Nanobody design against a DUF4158 domain-containing protein from Pseudomonadaceae

Target sequence: MASLERTAYPTLSKTYSKAELQRDFSFSDDEIKWVRSKSKAPFHLNLAVLLKTFQVLRYFPDITDVPDQLVAFIRGELGQRSKVKFAEYKWFQQYRHMNAIRARLGVTAFYGSDAIEVAERHAKEMSFVLDQRADIINSVIEELICQDYELPAYSTLNDLAERIHTESQEAIFNLVVTRTSIEVIHKLRM

Starting nanobody, numbered sequentially along the chain: EVQLVESGGGLVQPGGSLRLSCAASGRTSYIVGMAWFRQAPGQEREFVAGILFANGSPLYADSVRGRFTNSRDNSKNTLYLQMNSLRAEDTAVYYCAALTKYRALEDPDPSNIDYWGQGTLVTVSS

Predicted complex (target, then binder):
Amino acid sequence: MASLERTAYPTLSKTYSKAELQRDFSFSDDEIKWVRSKSKAPFHLNLAVLLKTFQVLRYFPDITDVPDQLVAFIRGELGQRSKVKFAEYKWFQQYRHMNAIRARLGVTAFYGSDAIEVAERHAKEMSFVLDQRADIINSVIEELICQDYELPAYSTLNDLAERIHTESQEAIFNLVVTRTSIEVIHKLRM
Amino acid sequence: EVQLVESGGGLVQPGGSLRLSCAASGRTSYIVGMAWFRQAPGQEREFVAGILFANGSPLYADSVRGRFTNSRDNSKNTLYLQMNSLRAEDTAVYYCAALTKYRALEDPDPSNIDYWGQGTLVTVSS
């Protein structure tokens, strides 16, 4: 299994400097207005955290795994009091908010779309020119982002890359065997 | 299509623990979430816990929150339900469900679920 740390797969830091928080997680007036228009008041923090983390990660984290420092910064950006906590999502509320963010950013969901076929096709093409699984994964990440897709979980990318690598090695082997057989036949006819 | 195979059911005393597993196979690329439902005799199937594949966060029915933990093995498309502090009212057949439709994600009612496992019986009895 290729190590996550050897790939370009985006992750959240455990801590952030003030400069990093301002650079990567500050809100524009338009973003604040959008959060308020697309969510009921108890869910403003939920939607805001999903929005800002998705902008950096290109996938949705479990909001309970987002570092407290980052949640506190976003809470402050919304003008909320320090005691405001995440509201409990029901199934449909979380999905609806994910879709609102995807629509705002022009991103197509990975799961339940053709994204897996796009990723598979690209990984196969790259498996003939890249020999390391991490490089194949990085190329797939870049292609998905470039084509405006959400990224899947890292394990999904790793499993896909492993399977495609194996299939491509088998295809290369079979092609070599077939060509060798054809060359022997041609020599015997000469 | 999608096949779901549950395991891990059994008899356990009140206060005990049990871990359910559900392995998904077949055309799994279109699964957008997985969930556990349960059905006690004479009752309708009710939602217990779910996980959205997009972010892996679990969702719990109020009756099981704090006692049950939902998790997923991303590499095997396997959903787990760790059940702790079990009570007699948790006695039911537990069903795994695969969510492949937008409507099922909006409303995980049994009528919106196309793919079910066979069920595994959990009995909590002294």

All structures and binding changes described here are computed predictions, not laboratory measurements.

Trial 1. Upon Y102→N, L105→I and E106→D in CDR3, the complex is predicted to form more readily. N102 trades packing on target Y95 for a hydrogen bond to target N99. I105 rests on target F92, whereas leucine contacted W91 and Y95. E106 only grazed the target, but the shorter D106 forms a salt bridge with its R96. Binder V32, A35 and L99 gain aromatic contacts, while S57 loses a hydrogen bond to target Q94. The new polar pairings plausibly help, though no substitution is isolated. All three enter the baseline.

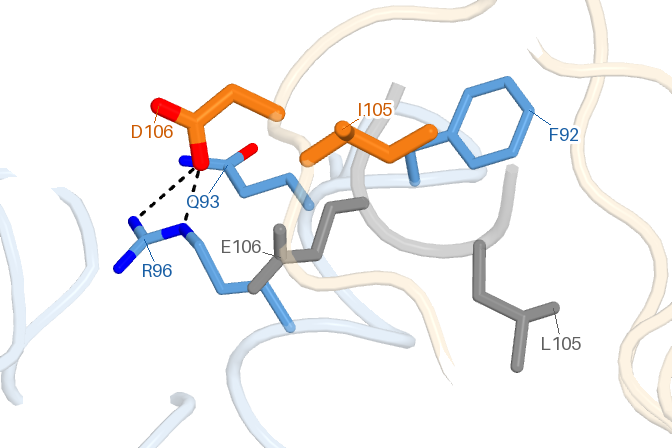
L105→I and E106→D near target F92, Q93 and R96, with the old binder laid onto the new pose, old side chains in gray, new ones in orange and target residues in blue. These views use one predicted model apiece and draw its polar contacts as dashes; some don't hold up in repeat predictions, and the text doesn't count them.

Trial 2. P108→F in CDR3 probably binds far more loosely than the baseline. Proline packs against target F92, whereas phenylalanine finds no lasting contact and the binder adopts a different pose. The compact, rigid proline may hold the loop in a shape that a large aromatic cannot support. P108 stays.

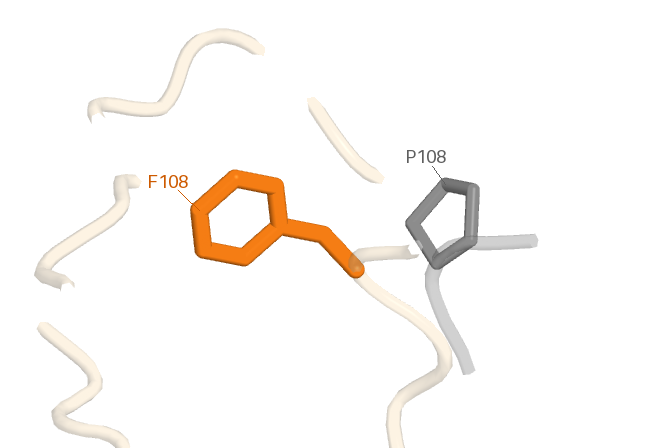
P108→F with the old binder laid onto the new pose and no target residue near enough to draw.

Trial 3. On this prediction, G50→R in CDR2 with N102→Q and I105→L in CDR3 would make binding much weaker. No reliable pose emerges, so the new contacts are unknown. In the baseline, G50 lies just beside target W91, N102 bonds to target N99 and I105 packs on target F92. Arginine may be too large for the glycine's place, but the substitutions cannot be separated, and none is kept.

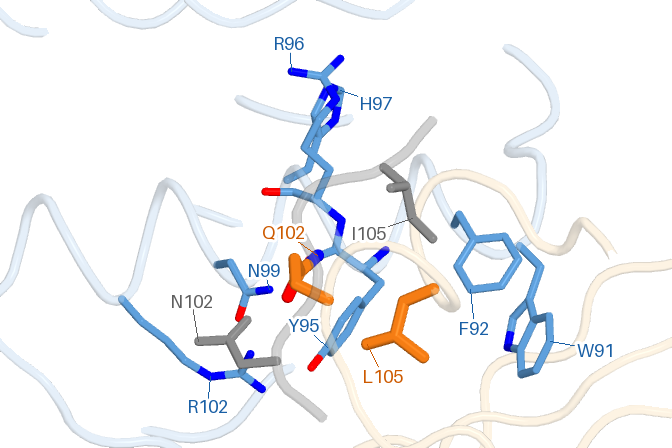
N102→Q and I105→L near target F92, Y95, R96 and N99, with the variant laid onto the earlier design's pose.

Trial 4. For V32→I and G33→L in CDR1 with A54→I in CDR2, predicted affinity is far below the baseline's. The original residues sit against target Y95, at the edge of W91 and against M98, respectively. Each substitution adds hydrophobic bulk, and together they may overfill the interface, but there is no trustworthy pose to show where. The baseline is unchanged.

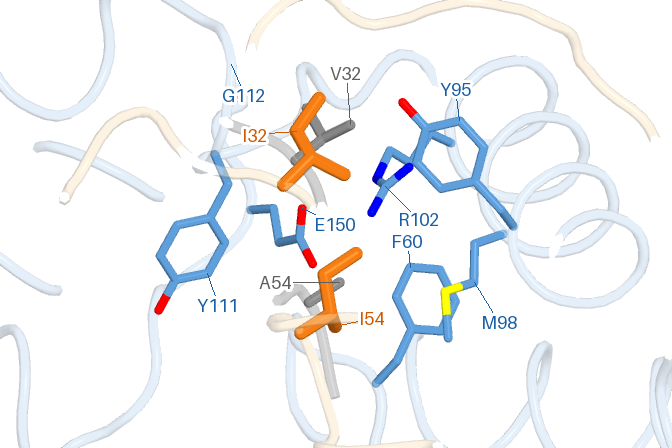
A54→I and V32→I near target F60, Y95, M98 and Y111.

Trial 5. A54→S with S57→G in CDR2 is a predicted setback. S54 exchanges packing on target M98 for hydrogen bonds to target R102 and E150, and G57 gives up the serine's contact with target D62. Binder Y30 gains target G112, but N55 leaves M98 and L99 leaves Y95. The new bonds apparently do not repay the lost packing, although a more flexible backbone at G57 could also contribute. Neither substitution is kept.

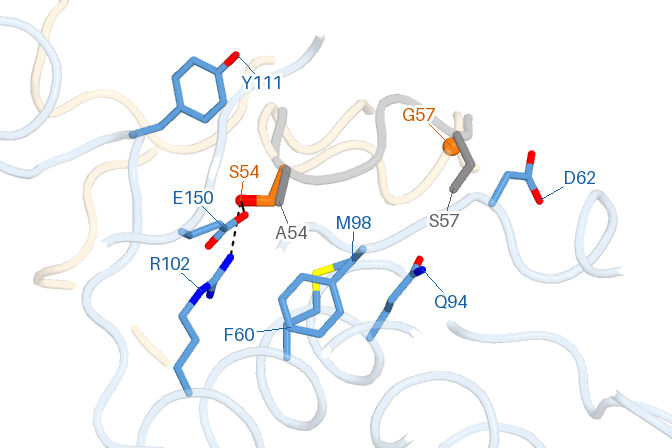
A54→S and S57→G near target D62, M98, R102 and E150.

Trial 6. Upon G33→I in CDR1, the modelled complex forms more readily. Glycine only brushes target W91, while isoleucine packs against target F92 and Y95, giving these rings a branched hydrocarbon partner. The pose shifts: binder A35, L52 and L59 leave W91, R27 forms a salt bridge with target E117, and Y30 gains a backbone hydrogen bond with target G112 and packing on I116. The benefit probably reflects both local packing and the wider engagement of CDR1. It also shows that position 33 can accept bulk, despite trial 4. I33 joins the baseline.

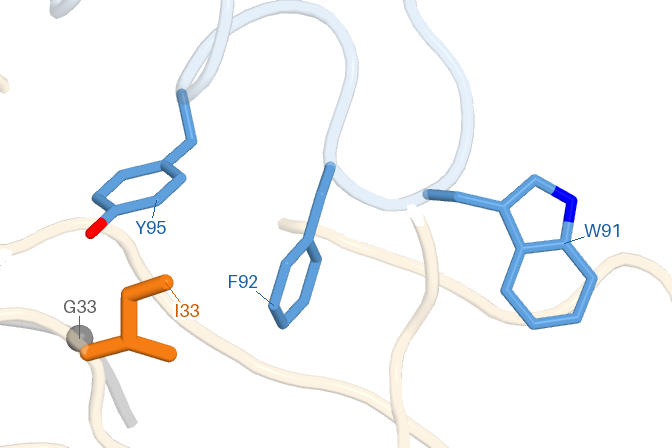
G33→I near target W91, F92 and Y95.

Trial 7. Y30→L in CDR1 with N55→M in CDR2 is probably far looser than the baseline. Y30 packs on target I116 and hydrogen-bonds to E117 and the G112 backbone, whereas leucine merely skims the target's Y111–S113 loop. M55 still packs on target F60 and M98 but lacks the asparagine's hydrogen bonds to target Q94 and the P61 backbone. Binder S57 loses its bond to Q94 too. Both sites seem to value polar groups that these hydrophobic replacements lack, though their shares of the loss are unknown. Both revert.

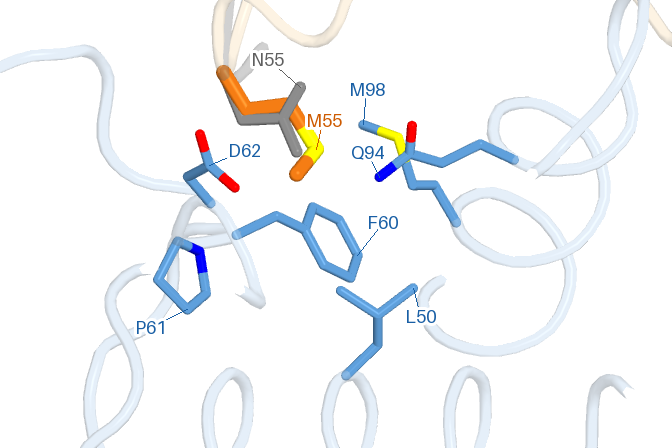
N55→M near target F60, P61, Q94 and M98.

Trial 8. On this prediction, I31→V in CDR1 with L52→V in CDR2 would weaken binding greatly. Position 31 is only marginally in touch with target Y111 either way. L52 spans Q94, Y95 and M98 on a target helix, but the shorter valine reaches only M98. Binder Y30 and D106 also lose backbone hydrogen bonds, and N102 loses packing on target Y95. Reduced reach at 52 is the more visible explanation, although I31 could support its loop from within. The baseline stands.

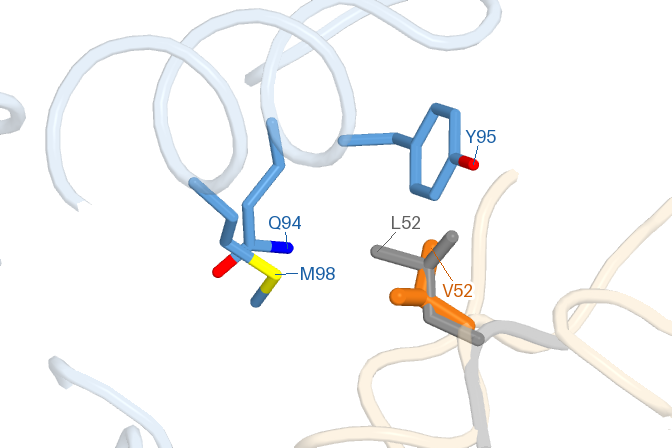
L52→V near target Q94, Y95 and M98.

Trial 9. With V32→F in CDR1 and L52→M in CDR2, predicted affinity is lower than the baseline's. F32 keeps the valine's partners, target Y95 and Y111, and M52 keeps the leucine's, target Q94, Y95 and M98. The only reported loss is binder I105's packing on Y95, so the contacts explain little. The larger ring or more flexible chain may simply fit less well. Neither is carried forward.

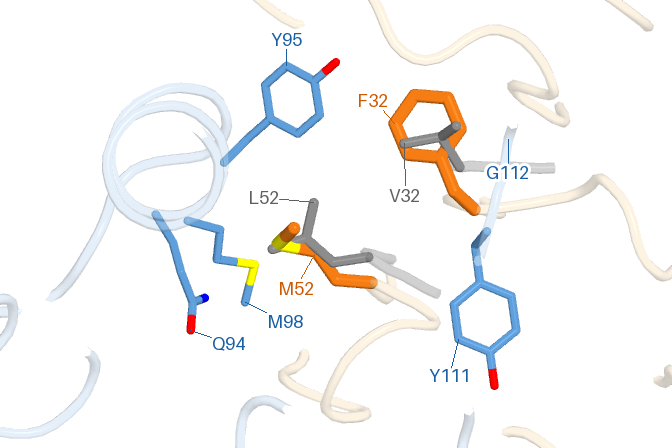
L52→M and V32→F near target Q94, Y95, M98 and Y111.

Trial 10. R27→Y and S29→I in CDR1 with D106→L in CDR3 amount to a large predicted setback. Y27 loses the salt bridge to target E117 and finds no stable substitute, while I29 packs on target I116 as serine did. L106 leans on target F92 and Y95 instead of making a backbone hydrogen bond to R96. Binder V32, N102 and I105 each lose aromatic packing. Removing charged residues that lie near opposite charges on the target is a plausible cause. All three revert.

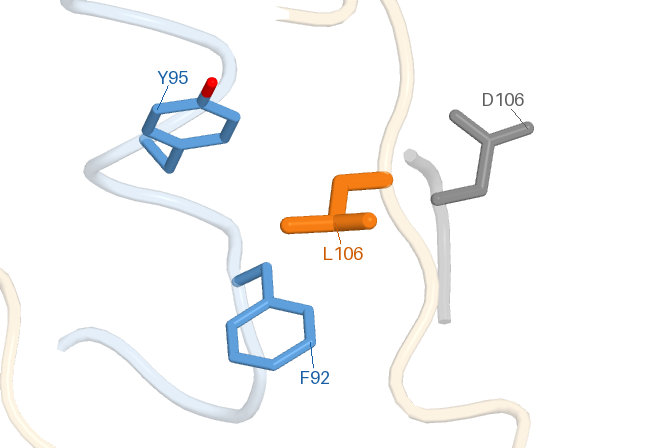
D106→L near target F92 and Y95, with the old binder laid onto the new pose.

Trial 11. Upon A54→E in CDR2 with L99→F and R103→Y in CDR3, the complex is predicted to form far less readily. No dependable pose is found. In the baseline, A54 packs on target M98, L99 grazes target Y95 and R103 makes a backbone hydrogen bond to Y95. A charge beside the methionine or added rings near the tyrosine could each be disruptive, but the cause is unresolved. The baseline is retained.

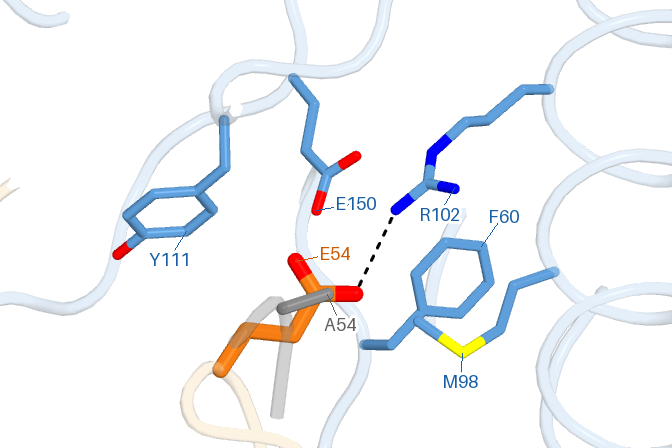
A54→E near target F60, M98, R102 and E150.

Trial 12. N102→L in CDR3 is probably looser than the baseline. Leucine preserves packing on target Y95 but loses the hydrogen bonds to target Y95 and N99. Binder L59 gains target W91, while V32 loses target Y111. Because the two side chains are similar in size, this lone substitution suggests that the asparagine's amide matters beyond filling space. N102 stays.

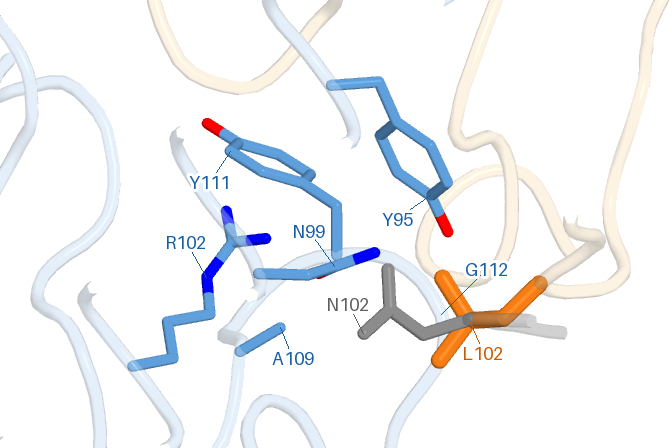
N102→L near target Y95, N99 and A109.

Trial 13. On this prediction, Y30→T in CDR1, N55→W in CDR2 and P108→W in CDR3 would make binding far weaker. The variant has no credible pose. It replaces the tyrosine that engages target G112, I116 and E117, the asparagine bonded to target P61 and Q94, and the proline against target W91 and F92. The result agrees with trials 2 and 7 without singling out a position. Nothing is kept.

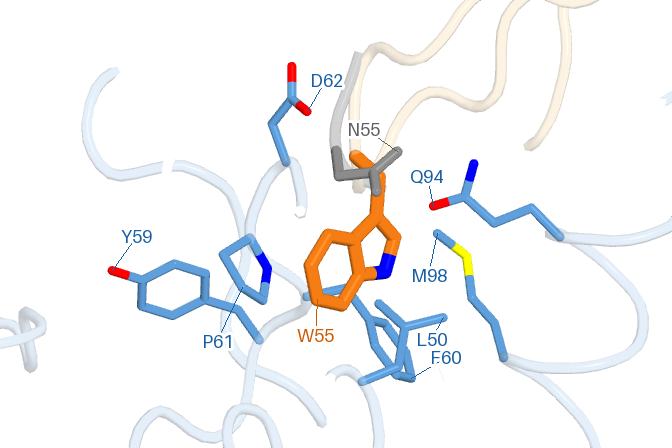
N55→W near target F60, P61, Q94 and M98, with the variant laid onto the earlier design's pose.

Trial 14. For L52→P in CDR2 with L99→Y in CDR3, predicted affinity is much lower than the baseline's. Again the pose is too uncertain to read. Proline is unlikely to match the leucine's reach across target Q94, Y95 and M98, and may distort CDR2. Tyrosine adds a ring where L99 only just meets Y95. Either could be responsible, and both leucines remain.

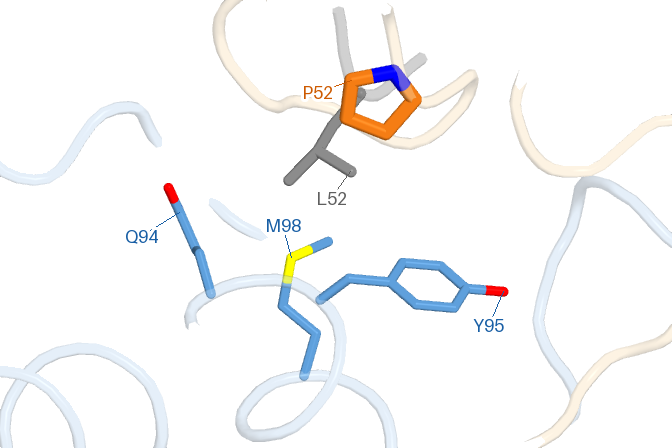
L52→P near target Q94, Y95 and M98.

Trial 15. F53→G in CDR2 is a major predicted setback. The packing on target Y111 disappears, and neighboring A54 moves from target M98 to Y111 and A153. Binder I33 gains target W91, but CDR1 loses the R27 salt bridge to target E117 and the Y30 backbone bond to target G112. Having no side chain here may loosen the loop and unsettle its neighbors. The substitution is dropped.

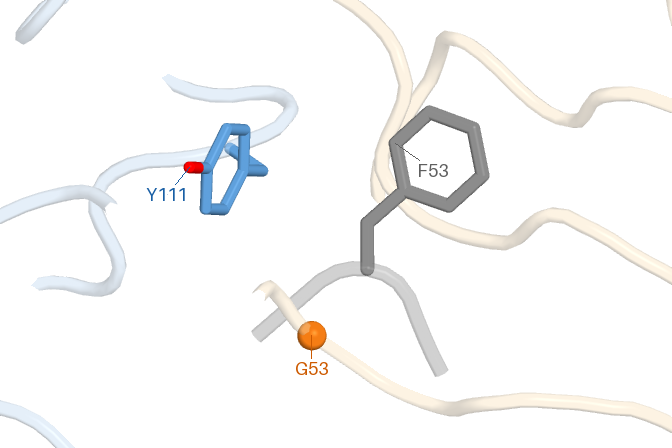
F53→G near target Y111.

Trial 16. Upon S29→L in CDR1, the complex is predicted to form about as readily as before. Leucine packs on target I116, just as serine does. It is a natural hydrophobic partner for isoleucine, but it reaches nothing new and brings no evident gain. The baseline keeps S29.

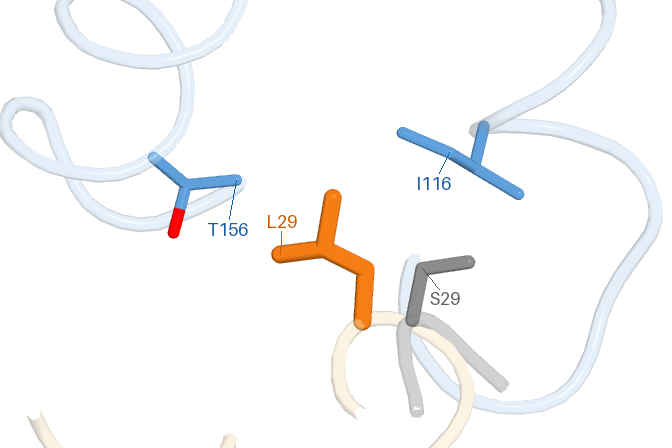
S29→L near target I116 and T156.

Trial 17. S29→L in CDR1 together with F53→S in CDR2 is probably tighter than the baseline. L29 now packs on target T156 as well as I116. S53 keeps the contact with target Y111, while binder N102 loses packing on target Y95. Since S29→L alone is neutral, the gain appears to need S53, either by itself or in combination. Unlike glycine, serine still meets Y111, and its small size may let CDR1 settle closer. Both substitutions are carried forward.

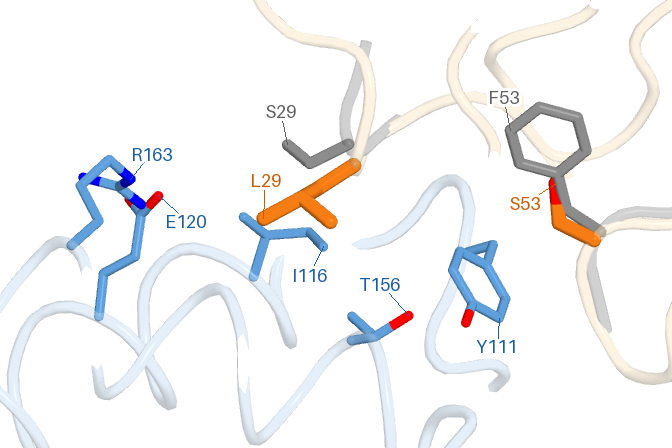
S29→L and F53→S near target Y111, I116 and T156.

The best design is that of trial 17, which carries S29→L, G33→I, F53→S, Y102→N, L105→I and E106→D. It is predicted to bind far better than the starting nanobody, with a confidently modelled interface.

Final sequence: EVQLVESGGGLVQPGGSLRLSCAASGRTLYIVIMAWFRQAPGQEREFVAGILSANGSPLYADSVRGRFTNSRDNSKNTLYLQMNSLRAEDTAVYYCAALTKNRAIDDPDPSNIDYWGQGTLVTVSS

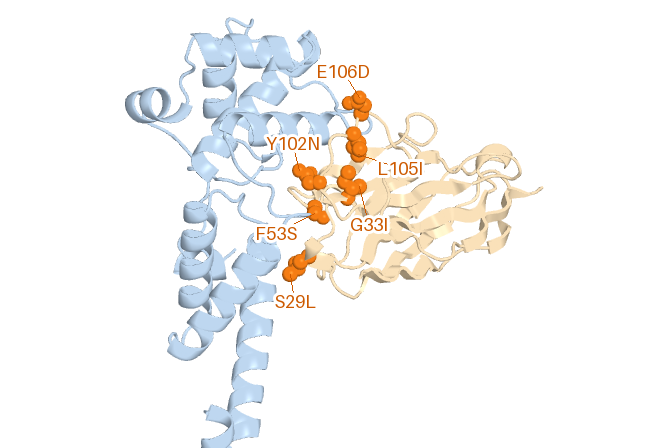
The whole final complex, with the target in pale blue, the binder in pale orange and side chains that differ from the start as orange spheres.

The predictions favor a binder that covers the target's W91, F92, Y95 and M98 with small to medium hydrophobic side chains: V32, I33, L52, A54, I105 and P108. Framework F47 and binder L59 add packing on target F92. The clearest single gain comes from isoleucine at 33, and the evidence for proline at 108 is also direct.

Around this patch, the predictions favor matched polar groups. Binder N102 bonds to target Y95 and N99, N55 to target Q94 and the P61 backbone, and S57 to Q94. R103 and D106 make backbone bonds to target Y95 and R96, and framework R65 pairs with target E88. On the CDR1 side, Y30 engages target G112, I116 and E117, while L29 on target I116 and T156 works well alongside S53 on Y111.

The predictions argue against glycine at 53, leucine at 102 and phenylalanine at 108. Less certainly, because these were changed only in groups, they discourage new aromatics at 32 or 99, arginine at 50, shorter or more flexible residues at 52, larger or polar residues at 54, and replacing R27, Y30, N55 or D106.